# Side-chain swaps in a minibinder against a cyclophilin-like protein

The target is a cyclophilin TM1367-like domain-containing protein from Nitrososphaerota.

Target sequence: MAPGDAPPLPPSAMRVALTVSSRATVPCVLKRHLSPATVGLIARSLPLSGNAHRLGGMVYVRTGLSSGVQRRRTAFRRGDVAFWPQGGCVCFVVADMEAGHAMDLIGAMDPYAGELDSAGAGDVLALAAA

Starting binder: HLSPAQQEVLNEIKLIVQDMLADVVYYIREAKRKAAEGGDPGEVAREAARNIKKVLREAKEEVELQVEFLEEVIEEEEKQ

Co-folded model of the target and the binder:
Amino acid sequence: MAPGDAPPLPPSAMRVALTVSSRATVPCVLKRHLSPATVGLIARSLPLSGNAHRLGGMVYVRTGLSSGVQRRRTAFRRGDVAFWPQGGCVCFVVADMEAGHAMDLIGAMDPYAGELDSAGAGDVLALAAA
Amino acid sequence: HLSPAQQEVLNEIKLIVQDMLADVVYYIREAKRKAAEGGDPGEVAREAARNIKKVLREAKEEVELQVEFLEEVIEEEEKQ
Repeated sequence: MAPGDAPPLPPSAMRVALTVSSRATVPCVLKRHLSPATVGLIARSLPLSGNAHRLGGMVYVRTGLSSGVQRRRTAFRRGDVAFWPQGGCVCFVVADMEAGHAMDLIGAMDPYAGELDSAGAGDVLALAAA
Repeated sequence: HLSPAQQEVLNEIKLIVQDMLADVVYYIREAKRKAAEGGDPGEVAREAARNIKKVLREAKEEVELQVEFLEEVIEEEEKQ
């Protein structure tokens, strides 16, 4: 899907762009019906940026955000976007995984073509409304 | 009186359902618009059905997780 020709989204969804340093942009969709409080908080706090970190099947950025209500979800699929409440991190799942702690599912990288497969120390992640 | 934690979880469940319903209504309206613009009615209706099923499934799963969490909150507060 070309950026300027993206199809309309339902009311609870919003487009967000994830930029990896200055070399790639990953289209993301956040979905309020998955986690209204957390998605609402993130949406109000955009743009967000920080150093990339990698743990197992995910790449994540610390945001300093605190969301009160959390989920008991620990299984995630490649392409998922999640929020880790205890760490205040937005997490981008690059391979199917079982997380060591519960996270909120908040959306997806859509499409995800592997732009984060090599991301890690030295990279900066930036998330902005698209 | 509900505790603050219980209220927060119940409100989250309400918001999930509200957002899901808004999306369902959107997909119905979108199907009507596409058919009026000359889209094939069968294809338009199937697309709407797929989208509605997906948002219902996603919301159902999240509500179930929140109900499980509410049960844990209740048990934890009763230990105190």

Every structure and binding effect described here is a computed prediction, and nothing has been measured.

## Contacts around target H33, P36 and V69

The first variant is E58T, in binder helix 2, where the glutamate forms a salt bridge with target K31, hydrogen-bonds to H33 and rests against L34. In the prediction, E58T appears to impair binding severely. The variant has no reliable modelled position on the target, so there are no new contacts to read. Threonine is probably too short to reach the same partners, and it lacks the negative charge. The starting design stays.

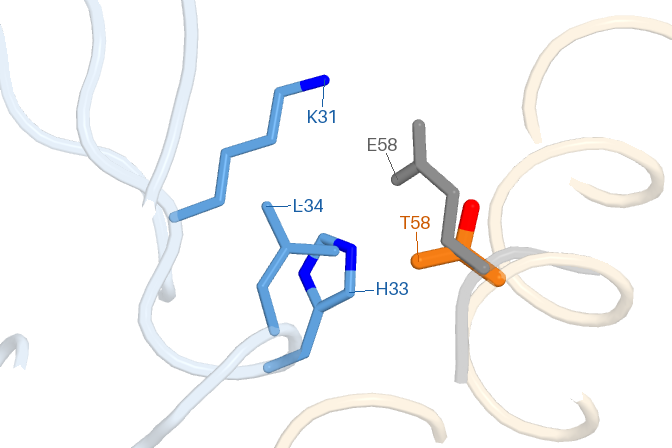
E58T laid onto the earlier design's pose, with the old side chain gray, the new one orange, and target K31, H33 and L34 blue. In every panel, a dashed line is a polar contact in that particular model; some don't hold up in repeat predictions, and the text doesn't count them.

E8M changes a helix 1 glutamate that lies against target V69. With E8M, the binder is predicted to grip the target about the same. Methionine keeps that contact and also reaches target G68, but the extra nonpolar surface seems to add little here. E8 is retained.

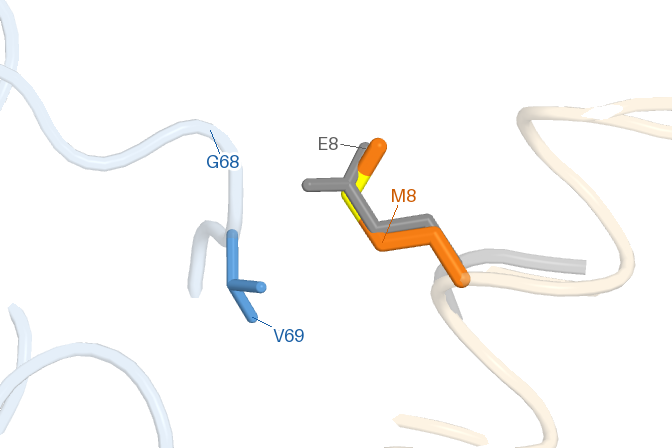
E8M beside target G68 and V69.

The next variant pairs I16V in helix 1 with A59Q in helix 2. I16 sits against target P36, while A59 only grazes target H33. Predicted affinity for the pair is badly compromised, and neither swap is kept. V16 touches both H33 and P36, and Q59 presses on H33. Nearby, binder E12 loses its salt bridge to target R71 and hydrogen-bonds to Q70 instead. The larger glutamine may nudge the binder out of position, though the swaps cannot be judged separately.

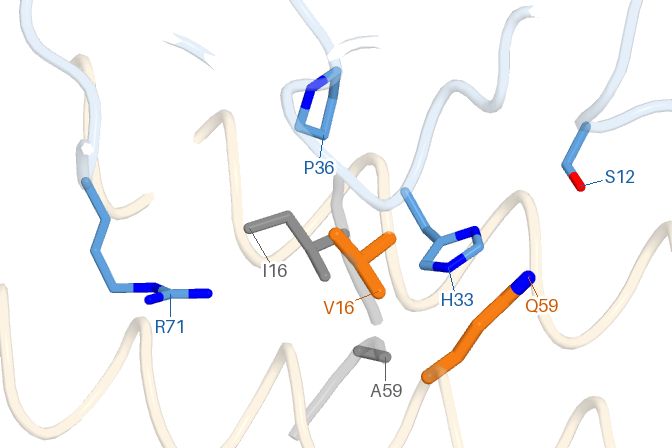
I16V and A59Q with target S12, H33, P36 and R71.

E8T and E12S together shorten two helix 1 glutamates. Both originally touch target V69, and E12 also lies against P36 and pairs with R71. Once these swaps are made, the binder is expected to bind far more loosely, so they are dropped. No dependable bound arrangement emerges. Losing the reach and charge of E12 is a plausible cause, but E8T may contribute.

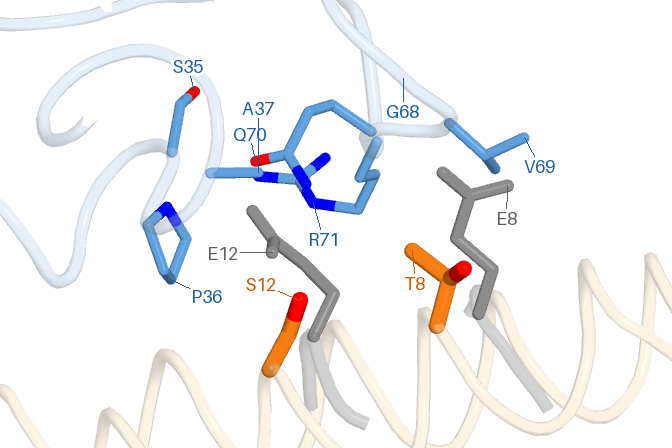
E8T and E12S near target P36, A37, V69 and R71.

E12F comes with D23L, farther along helix 1. E12 supplies the salt bridge to target R71, while D23 touches target P10 and hydrogen-bonds to H33 and to the side chain and backbone of S12. The computed verdict is that this pair makes the design bind much worse. The binder cannot be placed with confidence, and both acids stay. Phenylalanine and leucine side chains cannot replace those polar bonds, so either swap could be responsible.

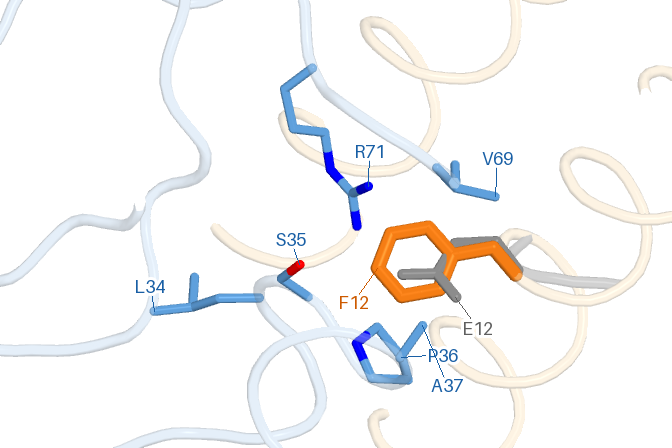
E12F laid onto the earlier design's pose, near target P36, A37, V69 and R71.

A59V enlarges the helix 2 alanine that skims target H33. After A59V, the binder is predicted to bind much as before, and alanine stays. Valine makes fuller contact with H33, which suggests there is room for a small branched group but little reward for filling it.

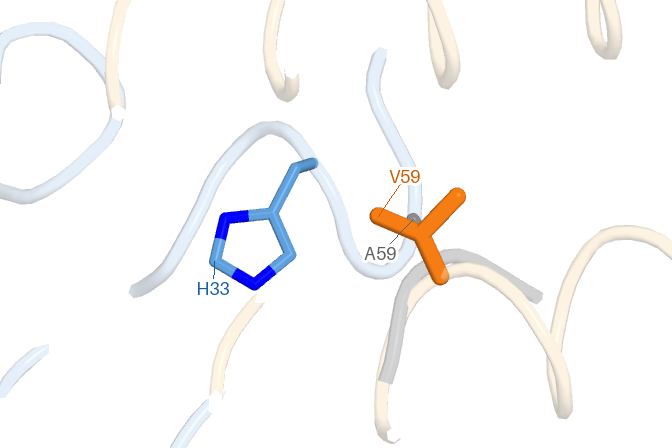
A59V next to target H33.

E12Q removes the charge while roughly preserving the shape of the residue that meets target P36, V69 and R71. In the model, E12Q appears to weaken binding greatly, so it is set aside. Q12 hydrogen-bonds to the backbone of target A37 but gives up the glutamate's contacts. Binder E62 also loses its salt bridge to R71, and binder Q66 loses touch with that arginine. The charge at position 12 may therefore hold R71 where helix 2 can use it too.

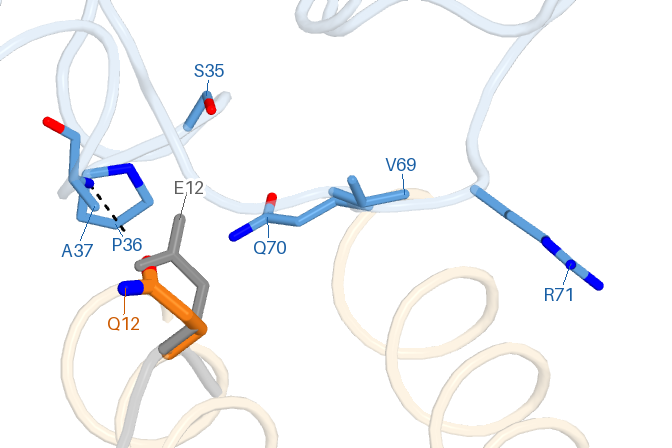
E12Q among target P36, A37, V69 and R71.

I16Y puts an aromatic ring in place of the helix 1 isoleucine resting on target P36. With I16Y, the binder's predicted grip is far worse, and isoleucine stays. There is no trustworthy complex to inspect, but tyrosine is plausibly too bulky for this spot.

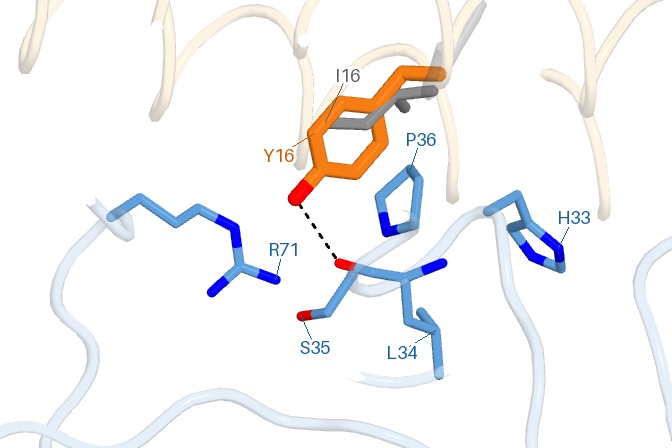
I16Y with target H33, L34, P36 and R71.

## Helix 1 along the target's prolines

Y26W changes the helix 1 tyrosine lying across L9, P10 and P11 in a target loop. Predicted affinity for Y26W is improved, making this the best design so far. Tryptophan keeps those contacts and extends to target P8. Proline rings stack well against aromatic faces, so the broader indole probably covers this proline-rich stretch more fully.

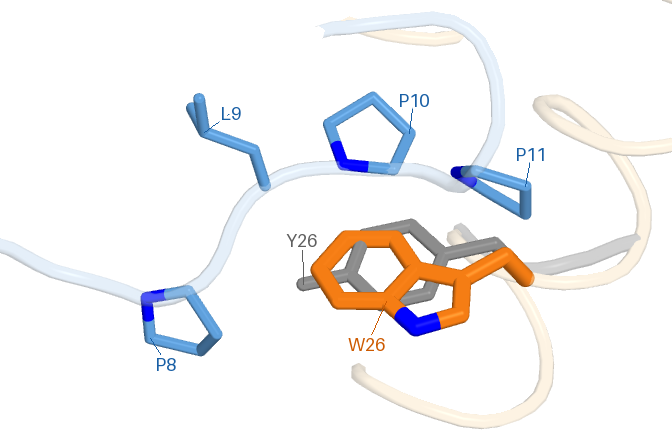
Y26W against target P8, L9, P10 and P11.

On that background, D19Y replaces a helix 1 aspartate that touches target S12, R32 and H33 and forms a salt bridge with R32. Once D19Y is in place, the binder is computed to bind more tightly, and the best design so far now carries Y26W and D19Y. Tyrosine touches the same residues and adds target P36. The R32 salt bridge goes, as does the one between binder E58 and target K31, so the ring's wider packing seems to outweigh those charge pairs.

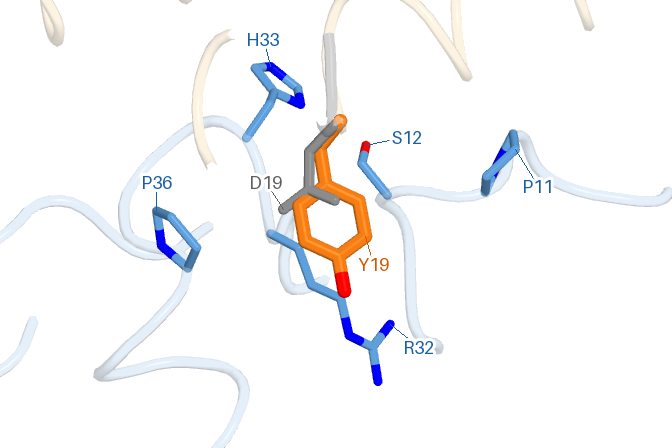
D19Y with target S12, R32, H33 and P36.

L15Y swaps a helix 1 leucine that also leans on target P36. The prediction is that L15Y makes the design bind no differently to speak of, so leucine stays. Tyrosine still touches only P36, suggesting that its extra bulk fits but finds no further partner.

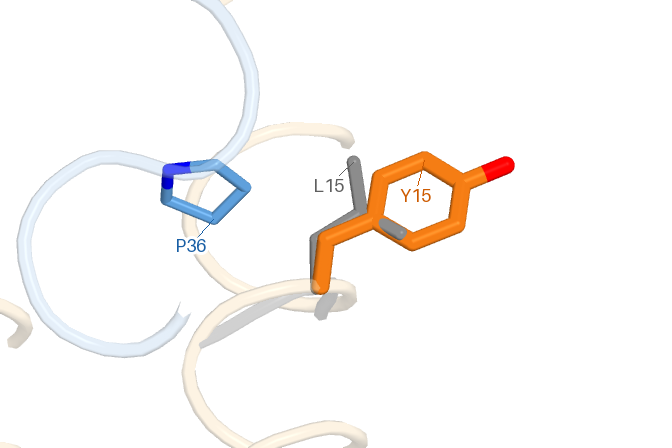
L15Y beside target P36.

I16T puts a smaller, polar side chain at the neighbouring position, where isoleucine contacts target P36. After I16T, the binder is expected to bind about as well as the best design so far, and the swap is not kept. Threonine trades the P36 contact for a hydrogen bond to the backbone of target H33, and binder E58 regains its salt bridge with target K31. These gains and losses may roughly cancel.

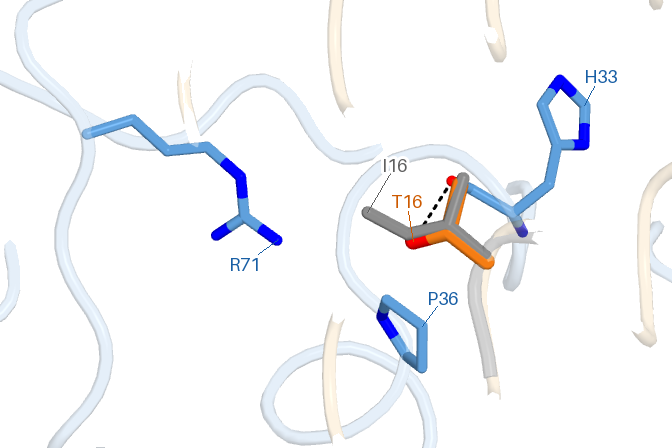
I16T near target H33, P36 and R71.

## Helix 2 and the target's arginine loop

E58L and E61F make two helix 2 positions hydrophobic. In the best design so far, E58 hydrogen-bonds to target H33 and touches L34, while E61 forms a salt bridge with target R73. Together, the swaps appear to reduce predicted binding sharply, and both are dropped. L58 lies against H33 and F61 against R73, but the polar bonds are gone. Simple packing is probably a poor substitute, although this variant cannot show which loss matters more.

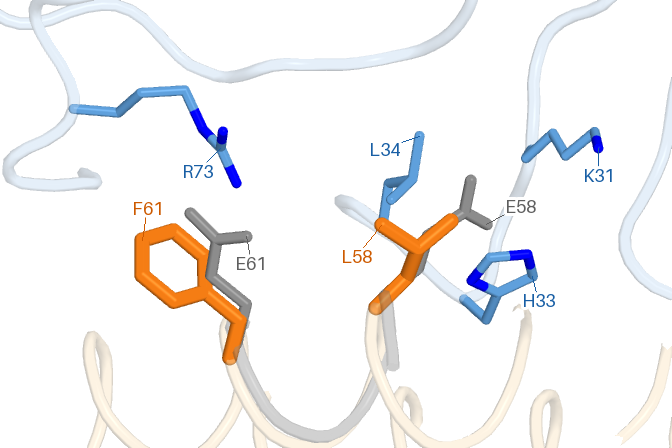
E58L and E61F with target K31, H33, L34 and R73.

K32E reverses a helix 1 charge that has no lasting contact with the target, and its companion F69V shrinks a helix 2 residue that just brushes target Q70. With both, the binder's modelled grip is about the same, so neither is carried forward. Binder E32 still has no steady partner, the new valine only skims target Q70 and R72, and binder I16 picks up target H33. Both swapped sites seem peripheral in this arrangement.

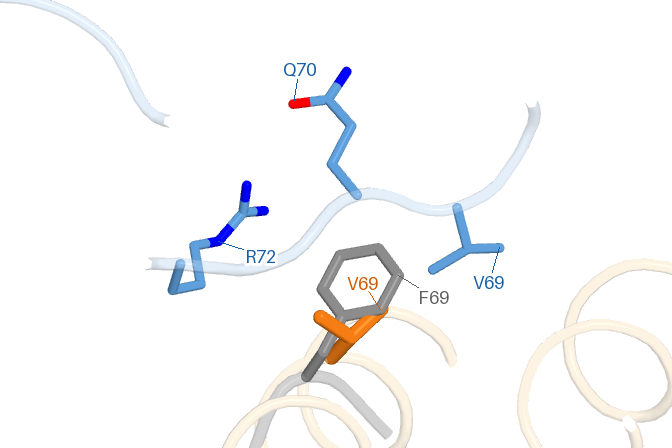
Binder F69V near target V69, Q70 and R72.

W26V and E62D shorten a side chain on each helix. W26 covers target P8 through P11, while E62 touches target L34 and forms salt bridges with R71 and R73. Computed affinity for this variant is heavily compromised, and the best design so far stands. V26 reaches only P11, and D62 keeps L34 and R73 but loses R71. Binder Y19 also slips off target P36. Lost reach at either site could explain the drop.

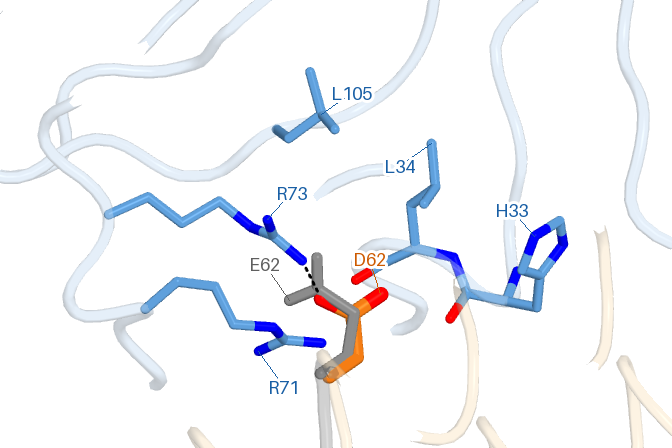
E62D among target H33, L34, R71, R73 and L105.

Q66T is combined with F69V, both in helix 2. In the best design so far, Q66 rests against target R71 without the hydrogen bond it has in the starting design, and F69 grazes target Q70. Once both swaps are made, the binder is predicted to bind more tightly, and both are kept. T66 hydrogen-bonds to R71, the binder's V69 settles against the target's V69, and binder I16 gains target H33. Since F69V changes little alongside K32E, the benefit may come from threonine or from the two smaller residues fitting together, but neither is tested alone.

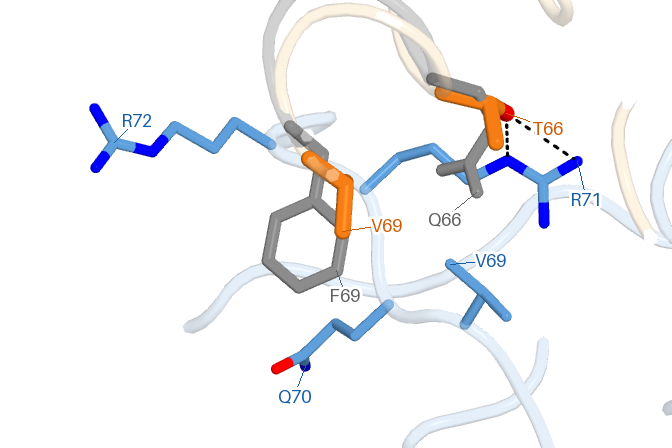
Binder Q66T and F69V with target V69, Q70, R71 and R72.

## The whole interface

The best design overall carries D19Y, Y26W, Q66T and F69V. It is predicted to bind far better than the starting design, and its interface is modelled with confidence.

Final binder: HLSPAQQEVLNEIKLIVQYMLADVVWYIREAKRKAAEGGDPGEVAREAARNIKKVLREAKEEVELTVEVLEEVIEEEEKQ

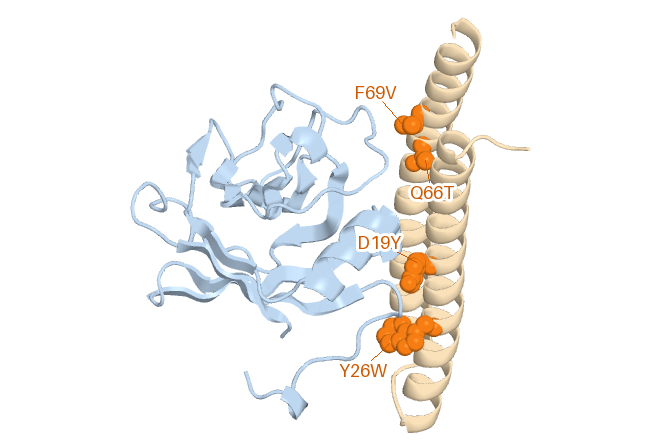
The final complex, with the target pale blue, the binder pale orange, and the side chains changed by D19Y, Y26W, Q66T and F69V as orange spheres.

On helix 1, the predictions favor aromatic rings where they reach additional target surface: tryptophan at 26 over target P8 through P11, and tyrosine at 19 across target S12, R32, H33 and P36. Rings do not help everywhere, since tyrosine is neutral at binder position 15 and strongly disfavored at 16, where isoleucine or threonine fits.

They also favor acidic residues facing the target's basic and polar groups. The clearest cases are binder E12 against target R71 and binder E58 beside target H33, each backed by a single swap. Binder D23 at target S12, E61 at R73, and E62 between R71 and R73 look worth keeping too, though that evidence comes from paired swaps. Farther along helix 2, threonine at 66 and valine at 69 are favored as a pair, meeting target R71 and V69.

The changes to avoid, going by these predictions, are neutralizing binder E12, shortening E58, crowding position 16, trimming W26 and E62 together, and replacing those acidic contacts with purely hydrophobic side chains.